Side-chain substitutions in a minibinder for S-ribosylhomocysteine lyase

A phenylalanine near the start of a helix marked the centre of this site on the target, S-ribosylhomocysteine lyase. Acidic residues and lysines lay farther along that helix, and the beginning of another helix stood nearby. The binder, a 92-residue miniprotein, faced this surface mainly with its second and third helices.

Target sequence: MEKVESFKLDHTKVKAPFVRKCSVLDGVKGDKVTKFDLRFLQPNVESFGTAAMHGLEHLLATYLRDTLDGVIDLSPMGCRTGFYLILWGDVDAKTVKIGLEEALKKVLESDKMPAATAIECGNYRDLSLFGAKEYAKDVLDKGFSLNIYGE

Starting binder sequence: GYKETLKELIRKLEKLKREVEEAKRKADYSKKQPPPSHDDAIELISRFIRRAKKALKNWDKLSPEEQREELKTLLKMYKEFVKEQEEYRKWQ

Backbone model:
């Protein structure tokens, strides 16, 4: 049985922030789906607080649909160092990096947290716009690498 | 000048951090606290202080326009943080 893809990555050797193309999956009718690792924080060194990560999720879920085609899902990682992005098609990491950085610039300009109500959100109090913007500025200042080993 | 305004911002952030640390010491953690937690807020203030101090360290390498934009961004972020903290305090 093949090891889960995320467990194959040596997290001690990567240098965040980066965009990594994890896998391309082929559907039975020739359709394709691509999964990306959007790594914000250095694994085993830093992690998001929950309100900042949740805020980034809401903002990026909104803005990535403006800056990229075929967004299926954006989900935070359990380790709180980044997000997984799933897209229709066979998409390269450079396209995702450009769309991600455009979306993060929109985060920096935002003055309102989307879906911040009990109806729209399962934990509507655990959202920080400031926290989301602070992390967004940090990674935009650094830039996302396409070379995951910091080269 | 702008450099002195940046130094004043750092002093305000350090004071705000001490205020949140005191609030943490006074909080009754046998009861659920509203998010974000005091620890999350302290971490965010600490990150912001580091950003402001980095800007101060590199200040003389920036053009006048870059200095203005950097300070404008930092002051906007500070106002947003203070507003957010005030809203969360209403739940205590």
């Amino acid at each position: 049985m093949e090891k889960v893809e995320s467990f194959k990555l040596d997290h001690t050797k990567v240098k965040a922030p980066f965009v990594r193309k994890c896998s391309v999956l082929d559907g039975v009718k020739g359709d394709k789906v691509t999964k990306f690792d959007l790594r914000f924080l250095q694994p085993n060194v830093e992690s998001f607080g929950t309100a900042a990560m949740h805020g980034l999720e809401h903002l990026l879920a909104t803005y990535l649909r403006d800056t990229l085609d075929g967004v299926i899902d954006l989900s935070p990682m359990g380790c709180r160092t980044g997000f997984y992005l799933i897209l229709w098609g066979d998409v390269d990491a450079k396209t995702v990096k450009i769309g991600l950085e455009e979306a993060l610039k929109k985060v920096l300009e935002s003055d309102k947290m989307p879906a911040a109500t009990a109806i729209e959100c399962g934990n509507y109090r655990d959202l920080s716009l400031f926290g989301a913007k602070e992390y967004a500025k940090d990674v935009l200042d650094k830039g996302f690498s396409l070379n995951i080993y910091g080269e | 000048g702008y450099k002195e305004t940046l130094k004043e911002l750092i002093r305000k952030l350090e004071k705000l951090k001490r205020e949140v640390e005191e609030a943490k010491r006074k909080a009754d953690y046998s009861k659920k606290q509203p998010p974000p937690s005091h620890d999350d807020a302290i971490e965010l203030i600490s990150r912001f202080i580091r950003r402001a101090k980095k800007a101060l360290k590199n200040w003389d390498k920036l053009s006048p326009e870059e200095q203005r934009e950097e300070l404008k961004t930092l002051l906007k972020m500070y106002k947003e943080f203070v507003k957010e903290q005030e809203e969360y305090r209403k739940w205590q």

All structures and binding effects described here were predicted by a model, and none was measured in an experiment. Each round made one substitution in the incumbent, meaning the best design up to that point, and compared the variant with it.

Round 1 made Y88H in binder helix 3, where the tyrosine hydrogen-bonded to the backbone of target L127. The variant was predicted to bind about as well as the incumbent, so the starting design stayed. The histidine only grazed L127, which suggested that the tyrosine's hydrogen bond contributed little.

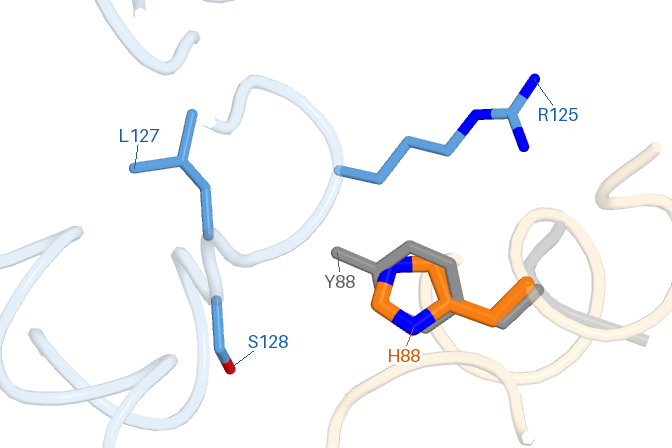
Y88H beside target R125, L127 and S128, with the old side chain in gray, the new one in orange and target residues in blue. In every panel, a dashed line is a polar contact in that particular model; only those that persist from model to model count as bonds in the text.

Round 2 made R51V in binder helix 2. The arginine formed salt bridges with target E134 and D141, hydrogen-bonded to the E134 backbone and lay against K137. The predicted effect was much weaker binding, and R51 was retained. The variant could not be placed reliably on the target. A short, uncharged valine presumably could neither reach the acidic residues nor complement their charge.

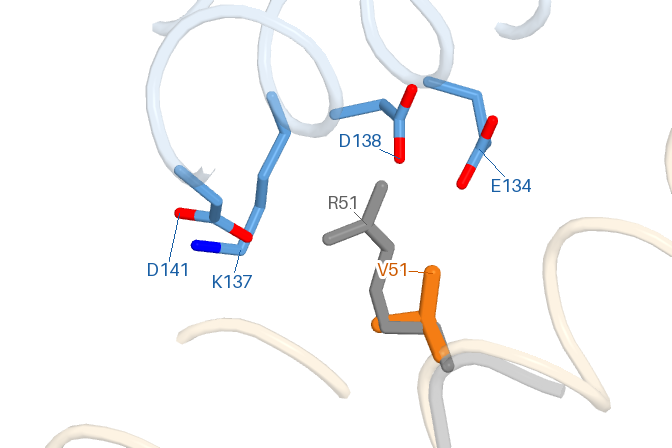
R51V laid onto the earlier design's pose, with target E134, K137, D138 and D141.

Round 3 made E84L in binder helix 3. The glutamate rested against target S128 and F130, and hydrogen-bonded to S128 and to the backbone of L129 and F130. Predicted affinity fell sharply relative to the incumbent, and E84 stayed. No dependable bound arrangement emerged. Backbone NH groups in a helix's first turn lack partners within the helix, and the glutamate probably satisfied them in a way leucine could not.

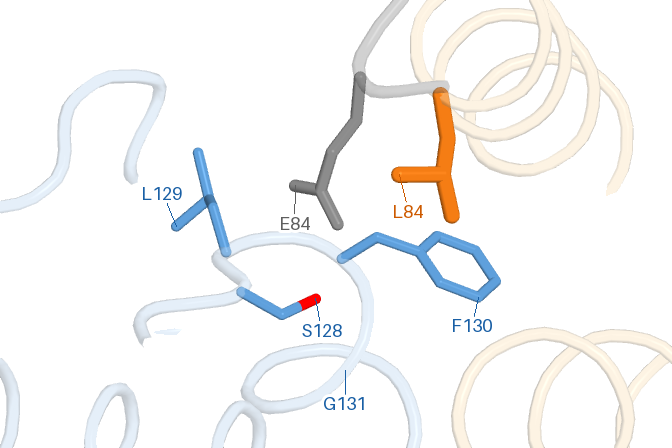
E84L superimposed on the earlier design's pose, with target S128, L129, F130 and G131.

Round 4 made F81L in binder helix 3, where the phenylalanine leaned on target F130. The modelled complex seemed more tightly bound, and the variant became the incumbent. Leucine touched the same target residue, so the contacts alone did not explain the gain. A smaller, more flexible hydrophobic side chain may have fitted more easily beside the ring.

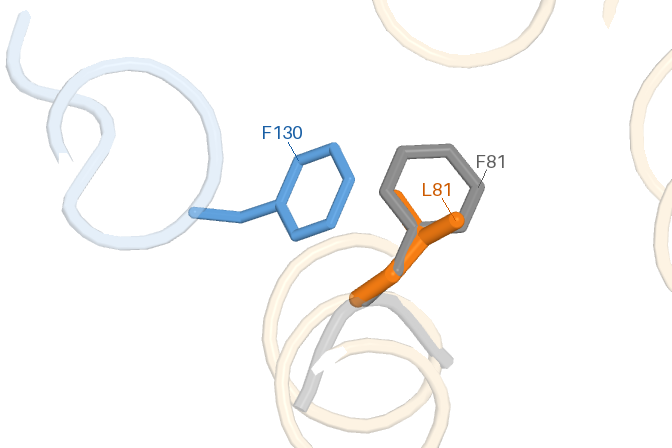
F81L next to target F130.

Round 5 made E80T in binder helix 3, replacing a glutamate that formed a salt bridge with target K133. The variant was expected to bind far less avidly than the incumbent and was set aside. Its position on the target was uncertain, but losing the charge pair was a plausible cost in this design.

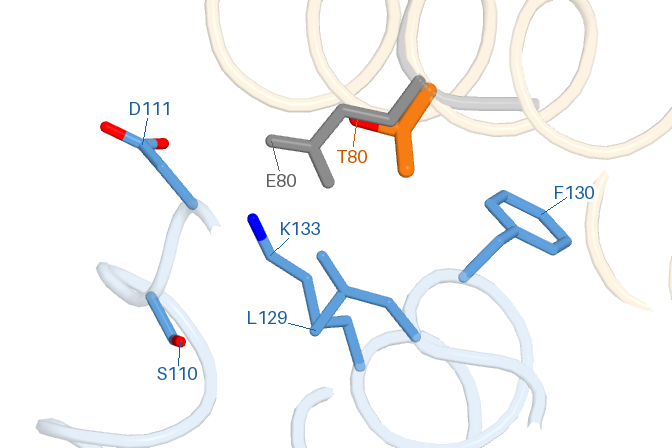
E80T laid onto the earlier design's pose, with target S110, D111, L129, F130 and K133.

Round 6 made D40E in binder helix 2. The aspartate touched target G49 and hydrogen-bonded to the backbone of T50. The predicted effect was stronger binding, and D40E joined F81L in the incumbent. Glutamate lay against target G49 and A51 and hydrogen-bonded to the backbone of T50, A51 and A52. Its extra methylene apparently let it cap the start of that helix more fully, despite sitting near the like-charged target D126. Elsewhere, binder E70 gained a salt bridge with target K137 and binder R51 met target D138, while binder P36 lost touch with target A51 and binder K32 drew close to the like-charged target R125.

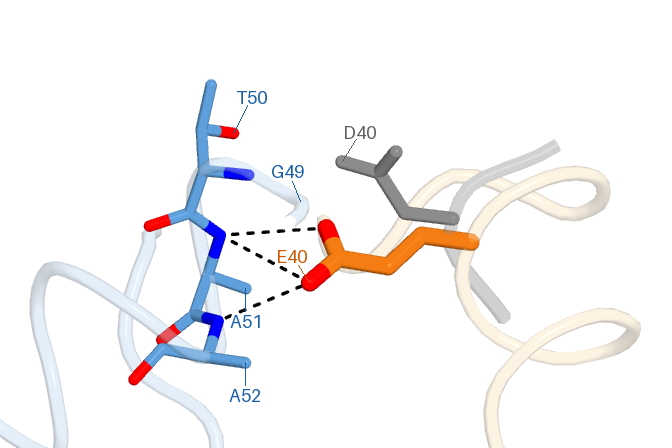
D40E beside target G49, T50, A51 and A52.

Round 7 made L44I in binder helix 2, where the leucine covered target F130, G131 and Y135. Computed affinity was maintained, and the incumbent stood. Isoleucine kept F130 and G131 but lost Y135. Among other shifts, a salt bridge from binder E80 to target K133 appeared as the one from binder E70 to target K137 disappeared. Either aliphatic side chain seemed adequate for this patch.

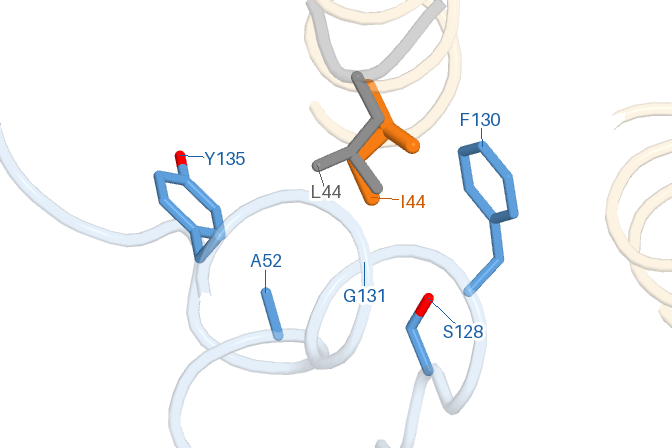
L44I among target A52, S128, F130, G131 and Y135.

Round 8 made F48K in binder helix 2, replacing a ring that sat against target F130. The predicted complex seemed far more loosely bound, so F48 was kept. The variant had no trustworthy binding geometry. Lysine probably both removed hydrophobic cover from F130 and brought a charge into a nonpolar cluster.

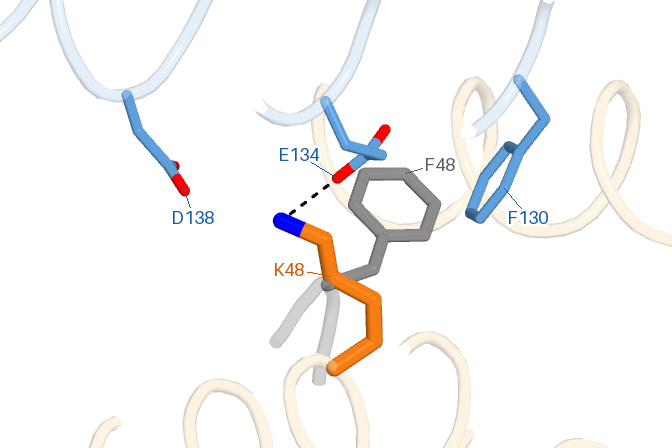
F48K near target F130, E134 and D138.

Round 9 made E80T in the incumbent that now carried D40E. Here binder E80 lay against target L129, F130 and K133, without a salt bridge. The variant was predicted to bind more avidly and became the incumbent. Threonine preserved that packing and added a hydrogen bond to K133. Binder K32 was no longer close to target R125, and binder R51 lost its hydrogen bond to the target E134 backbone.

The same substitution had fared very badly in round 5, and the two backgrounds differed only by D40E. One reading was that threonine was costly when it displaced a salt bridge but useful when the glutamate offered only packing. A substitution's value could thus depend on the rest of the sequence.

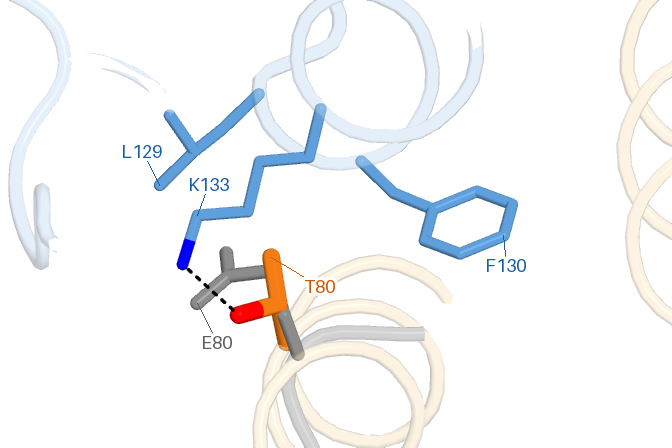
E80T beside target L129, F130 and K133.

Round 10 made E84I. The binder glutamate still touched target S128 and hydrogen-bonded to it and to the backbone of L129 and F130. The expected effect was a large weakening of binding, and the substitution was dropped. No reliable placement was found. Like leucine, isoleucine had no side-chain hydrogen-bond acceptor, which presumably left the target helix uncapped.

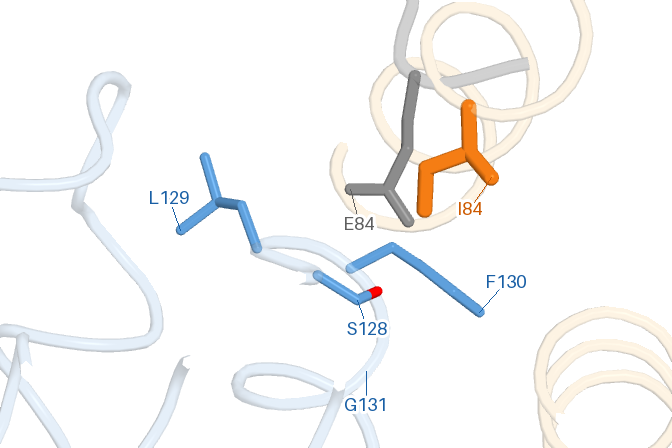
E84I laid onto the earlier design's pose, with target S128, L129, F130 and G131.

Round 11 made K76N in binder helix 3. The lysine lay along target E109, forming a salt bridge with it and a hydrogen bond to its backbone. Modelled affinity held about level with the incumbent, which kept K76. Asparagine hydrogen-bonded to target K133 instead. The new bond may have offset the loss, or neither interaction may have mattered much.

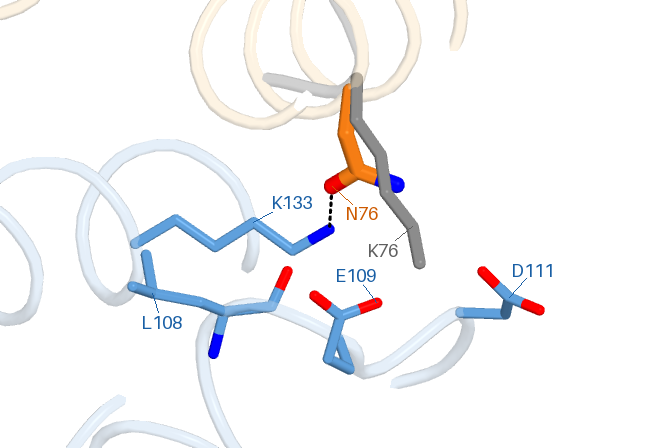
K76N near target L108, E109, D111 and K133.

Round 12 made E40N, replacing the binder glutamate that touched target G49 and A51 and hydrogen-bonded to the backbone from T50 to A52. The computed complex seemed more loosely bound, and E40 stayed. Asparagine merely brushed G49, T50 and A51, although binder R51 regained its hydrogen bond to the target E134 backbone. The shorter, neutral amide probably lacked the reach and charge suited to this helix end.

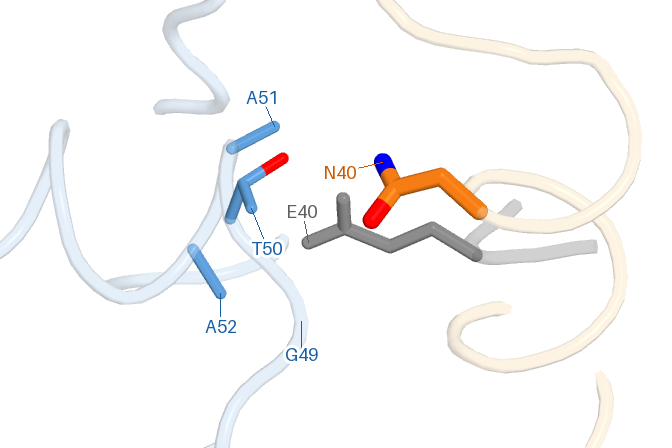
E40N beside target G49, T50, A51 and A52.

Round 13 made E84W, at the binder glutamate that hydrogen-bonded to target S128 and the backbone of L129 and F130. The variant was expected to bind much less avidly than the incumbent and was not kept. Its contacts could not be assigned with confidence. With leucine, isoleucine and tryptophan all faring alike, loss of the carboxylate was a likelier cause than any particular shape.

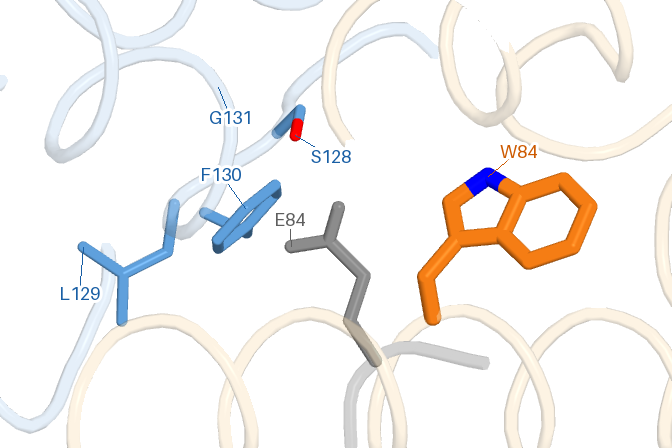
E84W superimposed on the earlier design's pose, with target S128, L129, F130 and G131.

Round 14 made R47Q in binder helix 2. The arginine formed salt bridges with target E46, E134 and D138 and rested on E134 and Y135. The predicted effect was far weaker binding, so R47 remained. The prediction did not settle on a bound arrangement. Glutamine was polar but shorter and uncharged, suggesting that this acidic cluster needed more than hydrogen-bond donors.

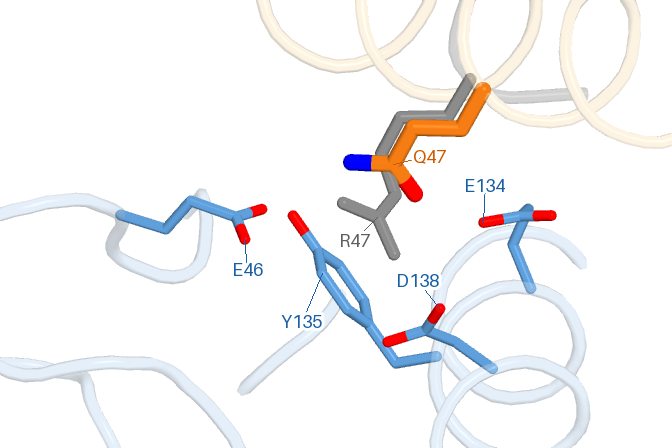
R47Q laid onto the earlier design's pose, with target E46, E134, Y135 and D138.

Round 15 made L81W in binder helix 3, where the leucine adjoined target F130. Predicted affinity was about unchanged, and the incumbent kept L81. Tryptophan also lay against F130. Since so large a ring was tolerated, smaller size alone could not account for leucine's earlier advantage over phenylalanine, and the contacts left that ranking unexplained.

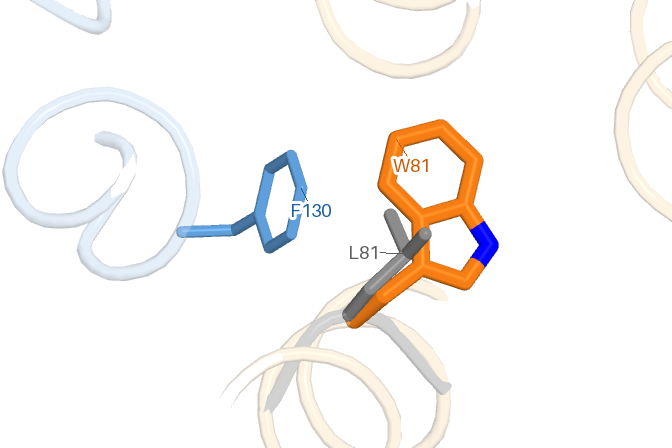
L81W next to target F130.

Round 16 made Y2E in binder helix 1, where the tyrosine had no lasting contact with the target. The modelled complex seemed about as tightly bound, and the incumbent was unchanged. Glutamate likewise found no consistent partner, presumably because the position lay outside the interface.

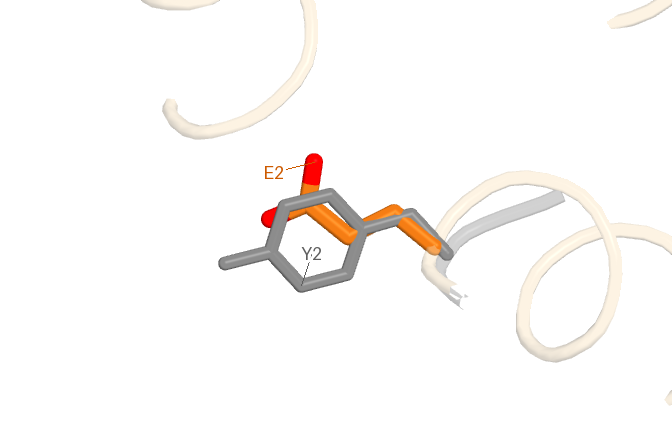
Y2E, with no target residue close enough to be drawn.

Round 17 made E40L, at the binder glutamate that lay against target G49 and A51 and capped the backbone from T50 to A52. The variant was predicted to bind less avidly than the incumbent, and E40 was retained. Leucine made only glancing contact with G49 and A51. As with asparagine, the missing backbone hydrogen bonds were the probable cause.

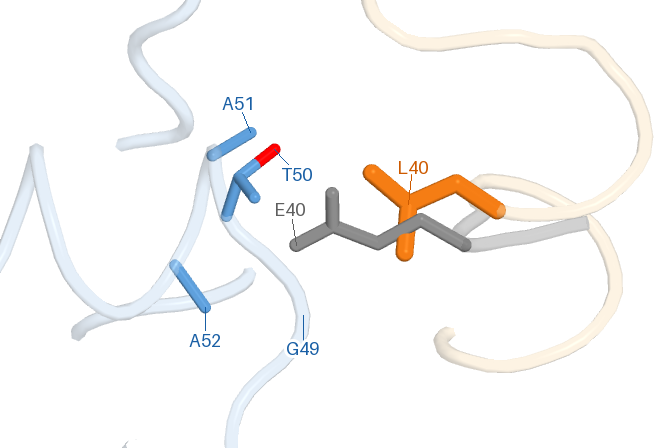
E40L beside target G49, T50, A51 and A52.

The best design in the series was the incumbent from round 9, carrying D40E, E80T and F81L. It ranked far above the starting design in predicted binding, and its interface was modelled with confidence.

Best binder sequence: GYKETLKELIRKLEKLKREVEEAKRKADYSKKQPPPSHDEAIELISRFIRRAKKALKNWDKLSPEEQREELKTLLKMYKTLVKEQEEYRKWQ

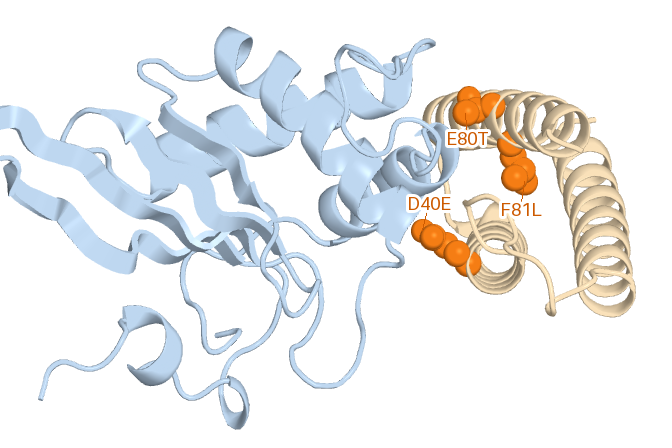
The whole final complex, with the target in pale blue, the binder in pale orange and the side chains changed by D40E, E80T and F81L as orange spheres.

Taken together, the predictions favored a binder that offered a glutamate to each of two target helix starts: E84 at target S128 to F130, and E40 at target T50 to A52, where glutamate outranked aspartate, asparagine and leucine. They also favored long, positive side chains, binder R47 and R51, across from the acidic target residues E46, E134, D138 and D141.

Around target F130 the predictions favored hydrophobic cover, supplied by binder L44, F48, M77 and L81, although M77 was never varied. Isoleucine served about equally at 44, as did tryptophan at 81. Threonine was preferred at binder position 80, beside target K133, but only with E40 present. Binder positions 2, 76 and 88 tolerated the single substitutions tried. The changes to avoid, by these predictions, were nonpolar residues at 84, neutral ones at 40, shorter uncharged replacements for either arginine, and lysine in place of the ring at 48.